Mutating a nanobody against a Lactococcus nucleotidyltransferase domain protein

The target is a polymerase beta nucleotidyltransferase domain-containing protein from Lactococcus.

Target sequence: MTVLTVGEIKEKIKPIIEKYGLKEVYLFGSYARGEADENSDVDLAFDYESSMIRGILGQIKLKTELESVLSLPVDLLTLDRVYENGRLENRLVKSFERDRVELVAR

Starting nanobody, numbered sequentially rather than by an antibody scheme: QVQLQESGGGLVQPGGSLRLSCAASGRIPSTDLMSWFRQAPGKEREFVAVATSILDRTFYADSVQGRFTVSRDDAKNTVYLQMNSLKPEDTAVYYCAITPLATRDQEPAYWGQGTQVTVSS

Modelled complex:
């Protein structure tokens, strides 16, 4: 089982970021903390509103393409979903903002 | 060029079960998404379920979560929809669809002709 570095994740997903015009993509969770192991999912969040992604099928297609290029399971959230969950309970938002790593290059 | 043919629809009582099949002609890349949609009279076509072969994942619309199970058999170029605990609101024409992974398009490129499911006492 392969555990990727943040740099490797960034490089592998770059073509997909460009393909779909993703303006904001963040790594969070165990990979962002440097705590990932062979059983860890890659936790990603993206800005749906500024992207070309539309609807549930578009999000599933994006998730599937990310899993294909990374050869690892991906948990994909929209930024709205991250902050919507935080209105009920702040733990996700706090850990996300503490840990997140921006993956879109300047 | 891919042609899709659904089968397994019919009339069933509330609480009953049906199993839909969708056979594809021609070769489908294993990475492509195979999905089910449905359209009830007077409503827009809506997403029901999708199966991926990458990591064997499935996804469902909220209205069918826990009652429907999608699966695929890549050796047979076939996707299935097991529908349990059927309700009158599940009455619709069910369509099989394929969304290629390689292109940027997010809409299905191939659609079947549909199979009618009617849930009525």
């Amino acid at each position: 089982m392969t555990v990727l570095t943040v740099g490797e994740i960034k490089e592998k997903i770059k073509p997909i970021i460009e393909k779909y015009g993703l303006k904001e993509v963040y790594l969070f969770g165990s990979y962002a903390r440097g705590e990932a192991d062979e059983n860890s999912d890659v936790d990603l969040a993206f800005d749906y509103e500024s992207s070309m992604i539309r609807g549930i099928l578009g999000q599933i297609k994006l998730k599937t393409e990310l899993e294909s290029v990374l050869s690892l399971p991906v948990d994909l959230l929209t930024l709205d979903r991250v902050y919507e969950n935080g209105r009920l309970e702040n733990r996700l938002v706090k850990s996300f903002e503490r840990d997140r790593v921006e993956l879109v290059a300047r | 060029q891919v042609q899709l043919q659904e089968s397994g629809g019919g009339l069933v009582q509330p609480g009953g079960s049906l199993r839909l099949s969708c056979a594809a002609s021609g070769r489908i890349p294993s990475t492509d998404l195979m999905s089910w949609f449905r359209q009830a009279p007077g409503k827009e076509r809506e997403f029901v379920a999708v199966a991926t072969s990458i990591l064997d994942r499935t996804f469902y619309a909220d209205s069918v979560q826990g009652r429907f199970t999608v699966s695929r058999d890549d050796a047979k170029n076939t996707v299935y929809l097991q529908m349990n605990s059927l309700k009158p609101e599940d009455t619709a024409v069910y369509y099989c669809a394929i969304t290629p992974l390689a292109t940027r398009d997010q809409e299905p490129a191939y659609w079947g002709q549909g199979t009618q499911v009617t849930v009525s006492s």

Nothing here has been assayed: every structure and every effect on binding is a model's prediction.

Applied to the binder's CDR3, R104→L/Q106→L is predicted to be about neutral for binding. L106 gives up glutamine's hydrogen bonds to the backbone of target M52 and R54, while L104 adds contact with target K19, perhaps in compensation. The starting nanobody remains the parent sequence, the best so far, on which each mutant is built.

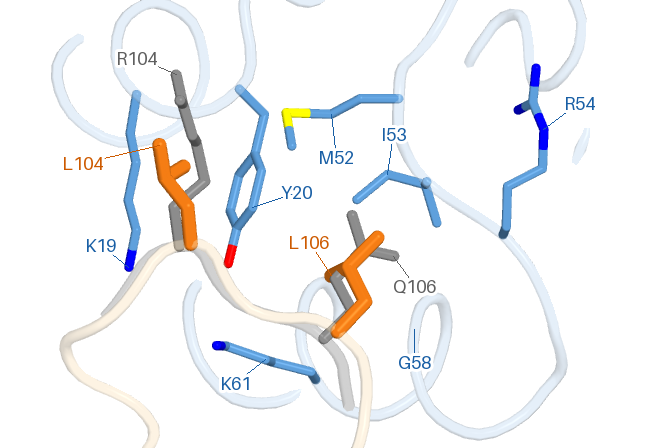
R104→L/Q106→L near target K19, Y20, M52 and R54, with old side chains gray, new ones orange and target residues blue. Here and below, any dashes link polar atoms that lie close in one sampled model; a bond that most other predictions lack is treated as absent in the text.

With L33→A/L101→F/Q106→L in place, predicted binding is far worse than the parent's. In the parent, L33 in CDR1 and L101 in CDR3 both rest against target K61 and T64. The mutant cannot be placed reliably, so its contacts offer no explanation.

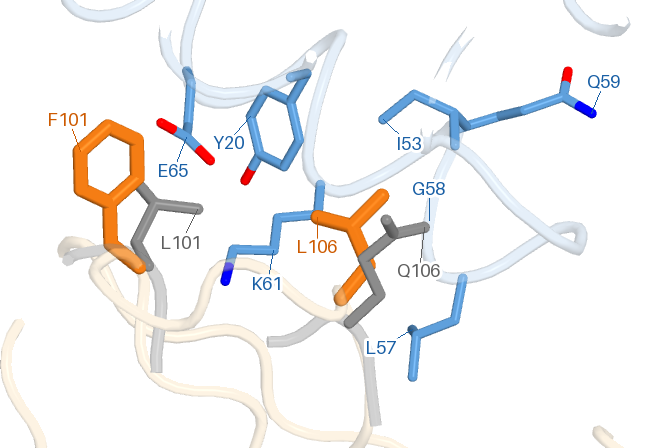
L101→F/Q106→L overlaid on the parent's pose, near target I53, G58, K61 and E65.

For L33→V/L55→F, the prediction is weakened binding. The CDR2 phenylalanine adds contacts with target M1, S71 and L72, but the shorter V33 hardly reaches target K61 and T64, a loss that may outweigh the gain.

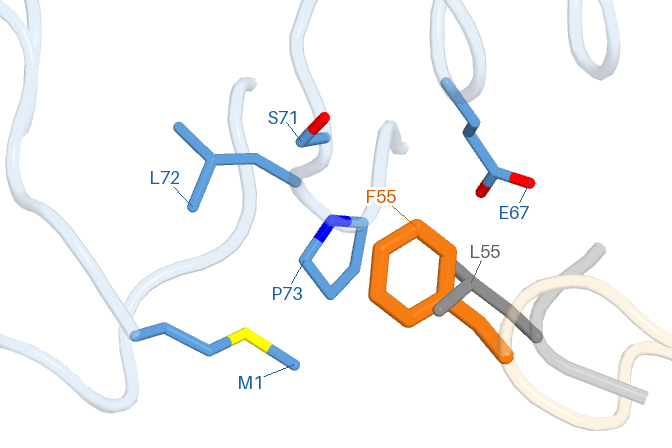
L55→F beside target M1, E67, S71, L72 and P73.

L33→N/R104→W/D105→Y is predicted to be highly detrimental. It makes a hydrophobic CDR1 contact polar and replaces charged CDR3 residues with bulky aromatics. No dependable complex emerges, and the blame cannot be divided.

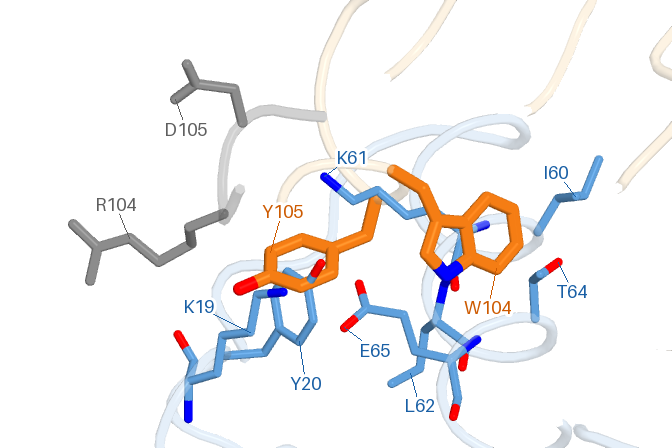
R104→W/D105→Y overlaid on the parent's pose, near target K19, Y20 and K61.

With L33→I/L55→I, the modelled nanobody engages the target less well. I33 loses target T64 and I55 loses target P73, while binder R104 leaves target Y20 and M52. Isoleucine branches closer to the backbone than leucine, so shape seems to matter beyond hydrophobicity.

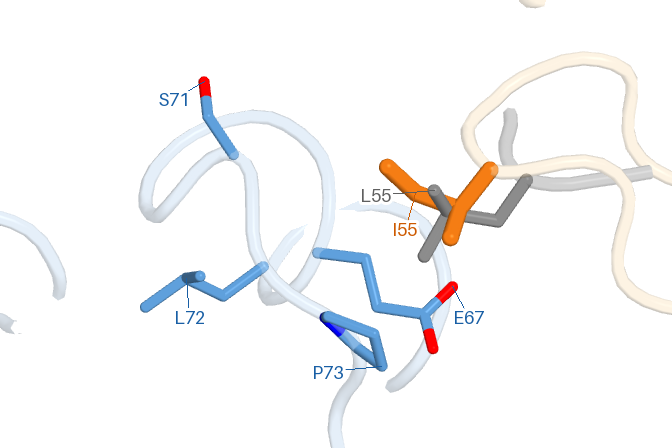
L55→I beside target E67, S71, L72 and P73.

For L101→F alone, the computed verdict is weaker binding. The backbone hydrogen bond to target K19 survives, but contact with target K61 goes, and binder I54 loses target E67 and S68. The ring may disturb how neighbouring loops sit on this helix.

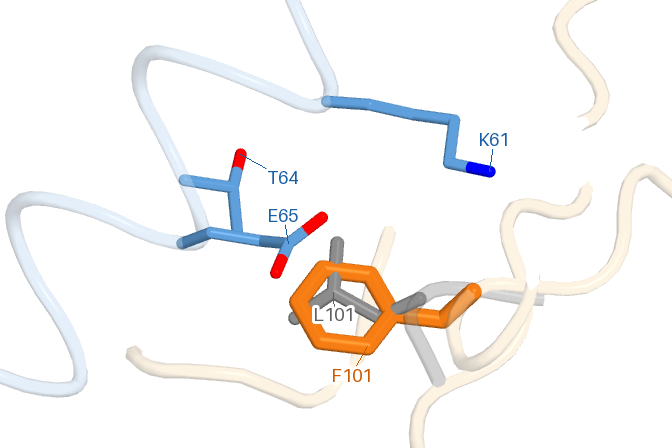
L101→F against target K61, T64 and E65.

Applied to CDR3, T99→I/T103→S/R104→Y is predicted to benefit binding. I99 packs against target K61, which threonine only grazes; lysine's long hydrocarbon stem plausibly suits the nonpolar partner. S103 keeps the backbone hydrogen bonds to target K19 and K61, and Y104 trades target Y20 and M52 for K19. No single mutation can be credited, and all three enter the parent sequence.

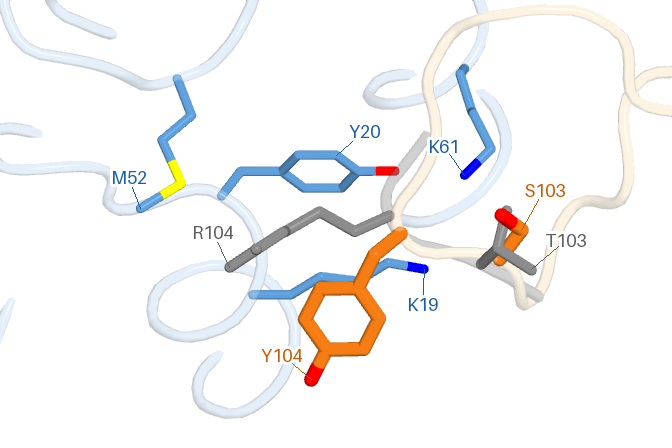
T103→S/R104→Y near target K19, Y20, M52 and K61.

With V50→Y in CDR2, predicted engagement is far worse than for the new parent. Tyrosine still touches target I60, but binder T52 and I54 both lose target T64. The larger side chain probably props the loop away from the helix.

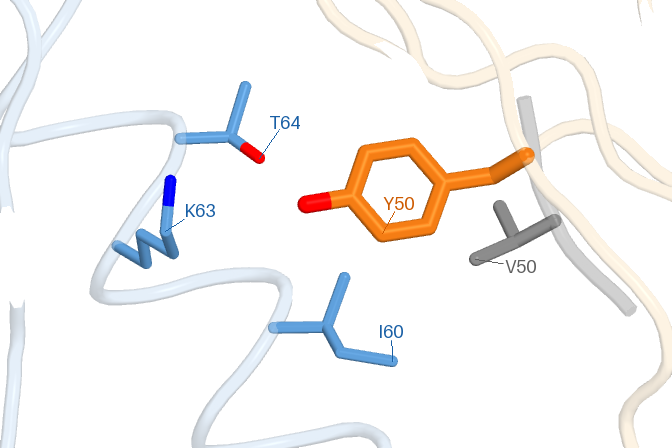
V50→Y beside target I60, K63 and T64.

For L33→D/D105→Q, the prediction is greatly weakened binding, with no trustworthy pose to inspect. Burying a carboxylate where leucine meets target K61 and T64 could be costly despite the lysine's positive charge, though the CDR3 mutation may contribute too.

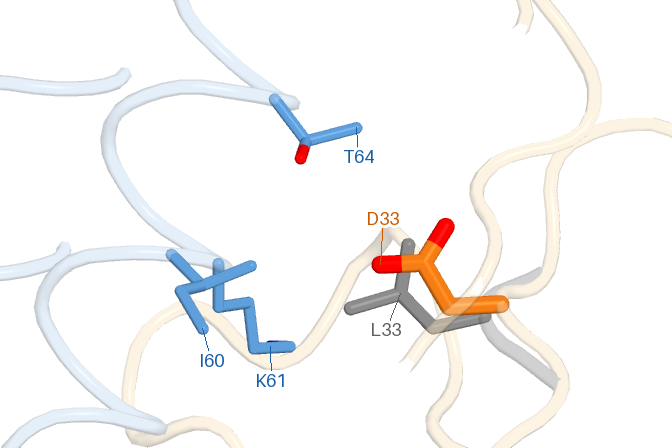
L33→D overlaid on the parent's pose, near target I60, K61 and T64.

F59→L, in CDR2, is predicted to be detrimental. Phenylalanine spans target I60 and K63, whereas leucine reaches only I60, and binder R57 also stops packing against that lysine. The ring's breadth appears useful here.

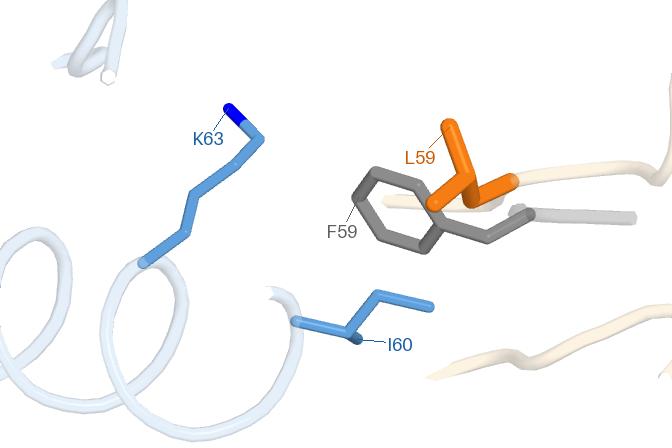
F59→L beside target I60 and K63.

With Q106→L alone, the target is expected to be held less well. Leucine keeps contact with target Y20, I53 and G58 but cannot hydrogen-bond to the backbone of target M52 and R54. Those bonds likely matter, and R104→L or the different parent may have masked their loss earlier.

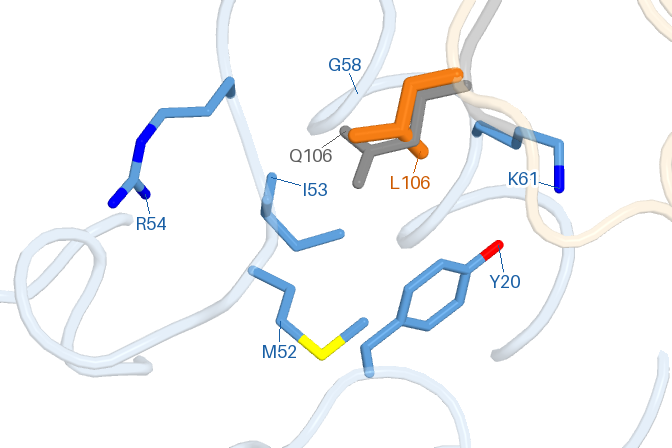
Q106→L among target Y20, M52, I53, R54 and G58.

For L55→F alone, the computed verdict is improved binding. The ring keeps target E67 and P73 and extends to M1, S71 and L72, apparently covering the patch beyond the helix more fully. It joins the parent sequence. In hindsight, valine is the likely culprit in L33→V/L55→F, although the parents differ.

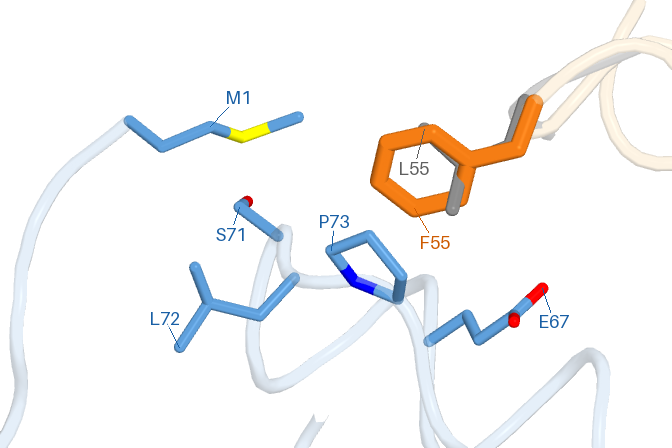
L55→F among target M1, E67, S71, L72 and P73.

Applied to this parent, F55→W is predicted to harm binding. Although larger, tryptophan loses target M1 and S71, and binder I54 loses target E67. The patch seems to fit a single ring better than a fused pair.

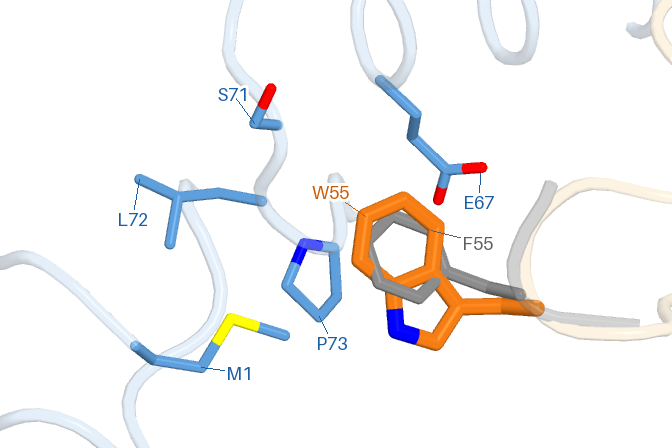
F55→W beside target M1, E67, S71, L72 and P73.

With I54→K in CDR2, modelled engagement is worse. Isoleucine lies against target T64, E67 and S68, while lysine merely brushes E67 and S71. No salt bridge forms, so the nearby opposite charge apparently does not repay the lost packing.

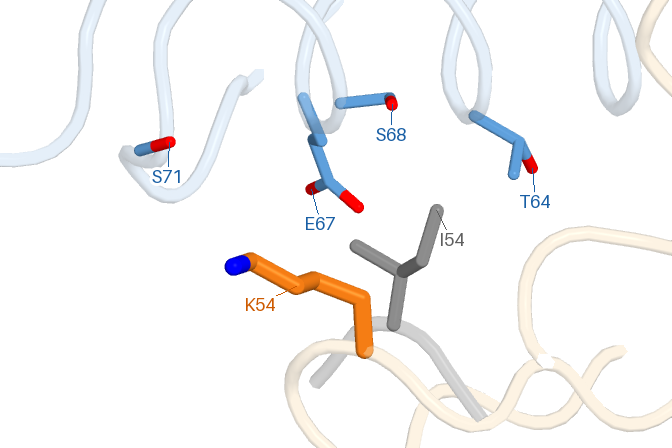
I54→K near target T64, E67, S68 and S71.

For R57→L/A102→V/S103→F, the prediction is much weaker binding. The mutant removes the CDR2 arginine that forms a salt bridge with target E67, and enlarges small CDR3 residues whose backbones bond to target K19. Either could hurt, but the complex is too uncertain to tell.

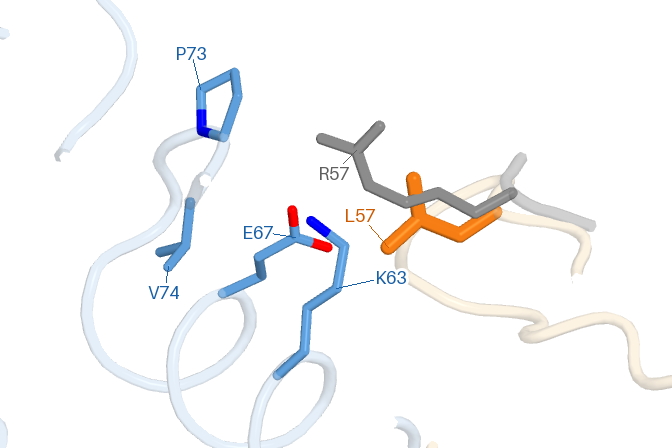
R57→L overlaid on the parent's pose, near target K63, E67, P73 and V74.

Applied to the current parent, L101→F is predicted to be strongly detrimental. The ring gains target S68, but the backbone hydrogen bond to target K19 disappears. Binder T52 and I54 lose target T64, and binder F55 loses target M1, again suggesting that bulk here unsettles CDR2.

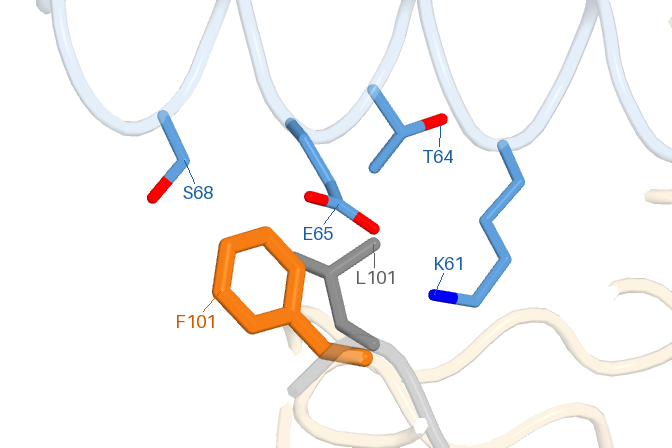
L101→F against target K61, T64, E65 and S68.

With F55→V/P100→R/Y104→I in place, predicted engagement is far poorer. V55 retains only target E67, and binder I54 loses target T64 and E67. In CDR3, R100 skims target K61 just as proline does, while I104 adds target Y20. Losing the CDR2 ring is a plausible cause, though it is not isolated.

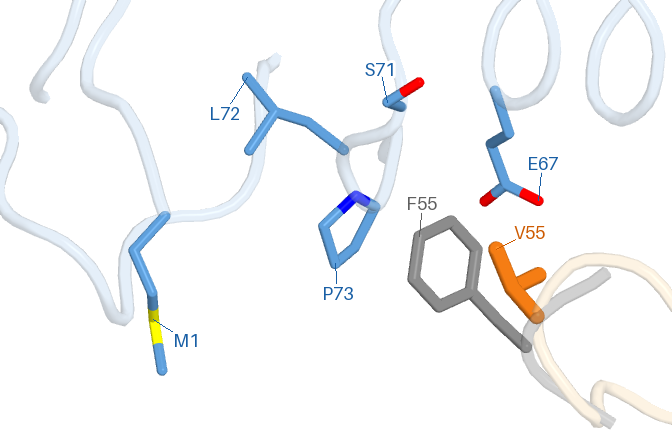
F55→V beside target M1, E67, S71, L72 and P73.

For L33→M/P100→L, the computed verdict is improved binding. Flexible, unbranched methionine keeps target K61 and T64 and also reaches target I60, as framework F47 now does. The binder's backbone gains a hydrogen bond to target K61 at L100 and loses one at D105, perhaps because removing proline lets CDR3 resettle. Either mutation may be responsible, and both are kept.

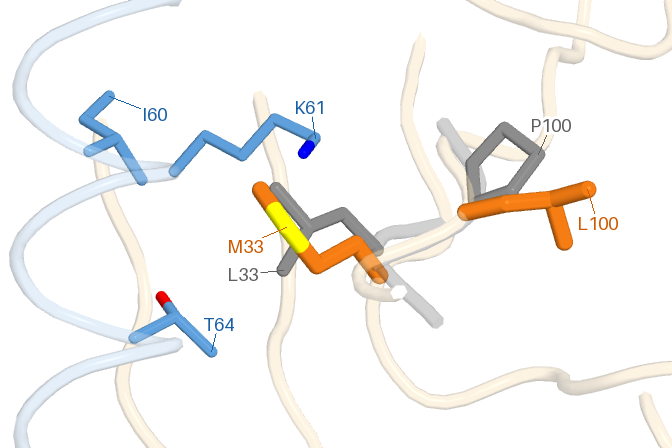
L33→M/P100→L near target I60, K61 and T64.

This mutant is the best overall. It carries L33→M/L55→F/T99→I/P100→L/T103→S/R104→Y and is predicted to bind far better than the starting nanobody, with a confidently modelled interface.

Final sequence: QVQLQESGGGLVQPGGSLRLSCAASGRIPSTDMMSWFRQAPGKEREFVAVATSIFDRTFYADSVQGRFTVSRDDAKNTVYLQMNSLKPEDTAVYYCAIILLASYDQEPAYWGQGTQVTVSS

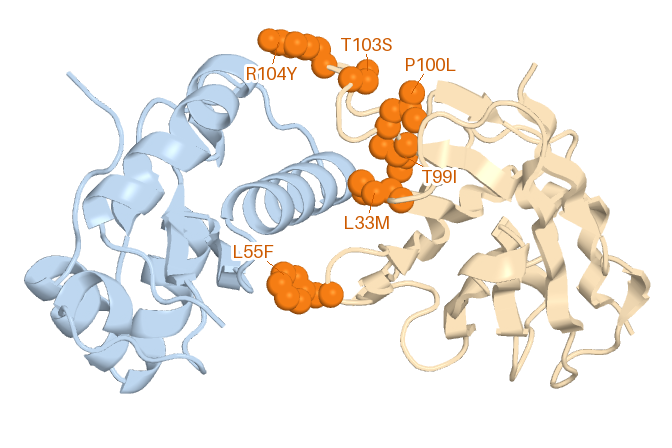
The final complex, with the target pale blue, the binder pale orange and side chains that differ from the start as orange spheres.

The predictions favor a binder that lays closely fitted, mostly hydrophobic side chains along the target helix from I56 to S68. Framework F37 and F47 cover target L57, while binder M33, V50, T52, I54, F59, I99 and L101 line the helix alongside them. Position 33 appears to need a nonpolar side chain with the reach of leucine or methionine. Position 50 favors a compact residue, 54 a hydrophobic one, 59 an aromatic ring, and 101 leucine over phenylalanine. At 55, phenylalanine suits the patch around target M1 and P73 better than leucine or tryptophan, the only gain traced to a single mutation.

The favored designs also keep their polar anchors: CDR3 backbone hydrogen bonds to target K19 and K61, binder Q106 bonded to the backbone of target M52 and R54, and binder R57 paired with target E67. The predictions argue against aromatic bulk at binder positions 50 and 101, shorter or polar residues at 33, lysine at 54, and giving up the amide at 106.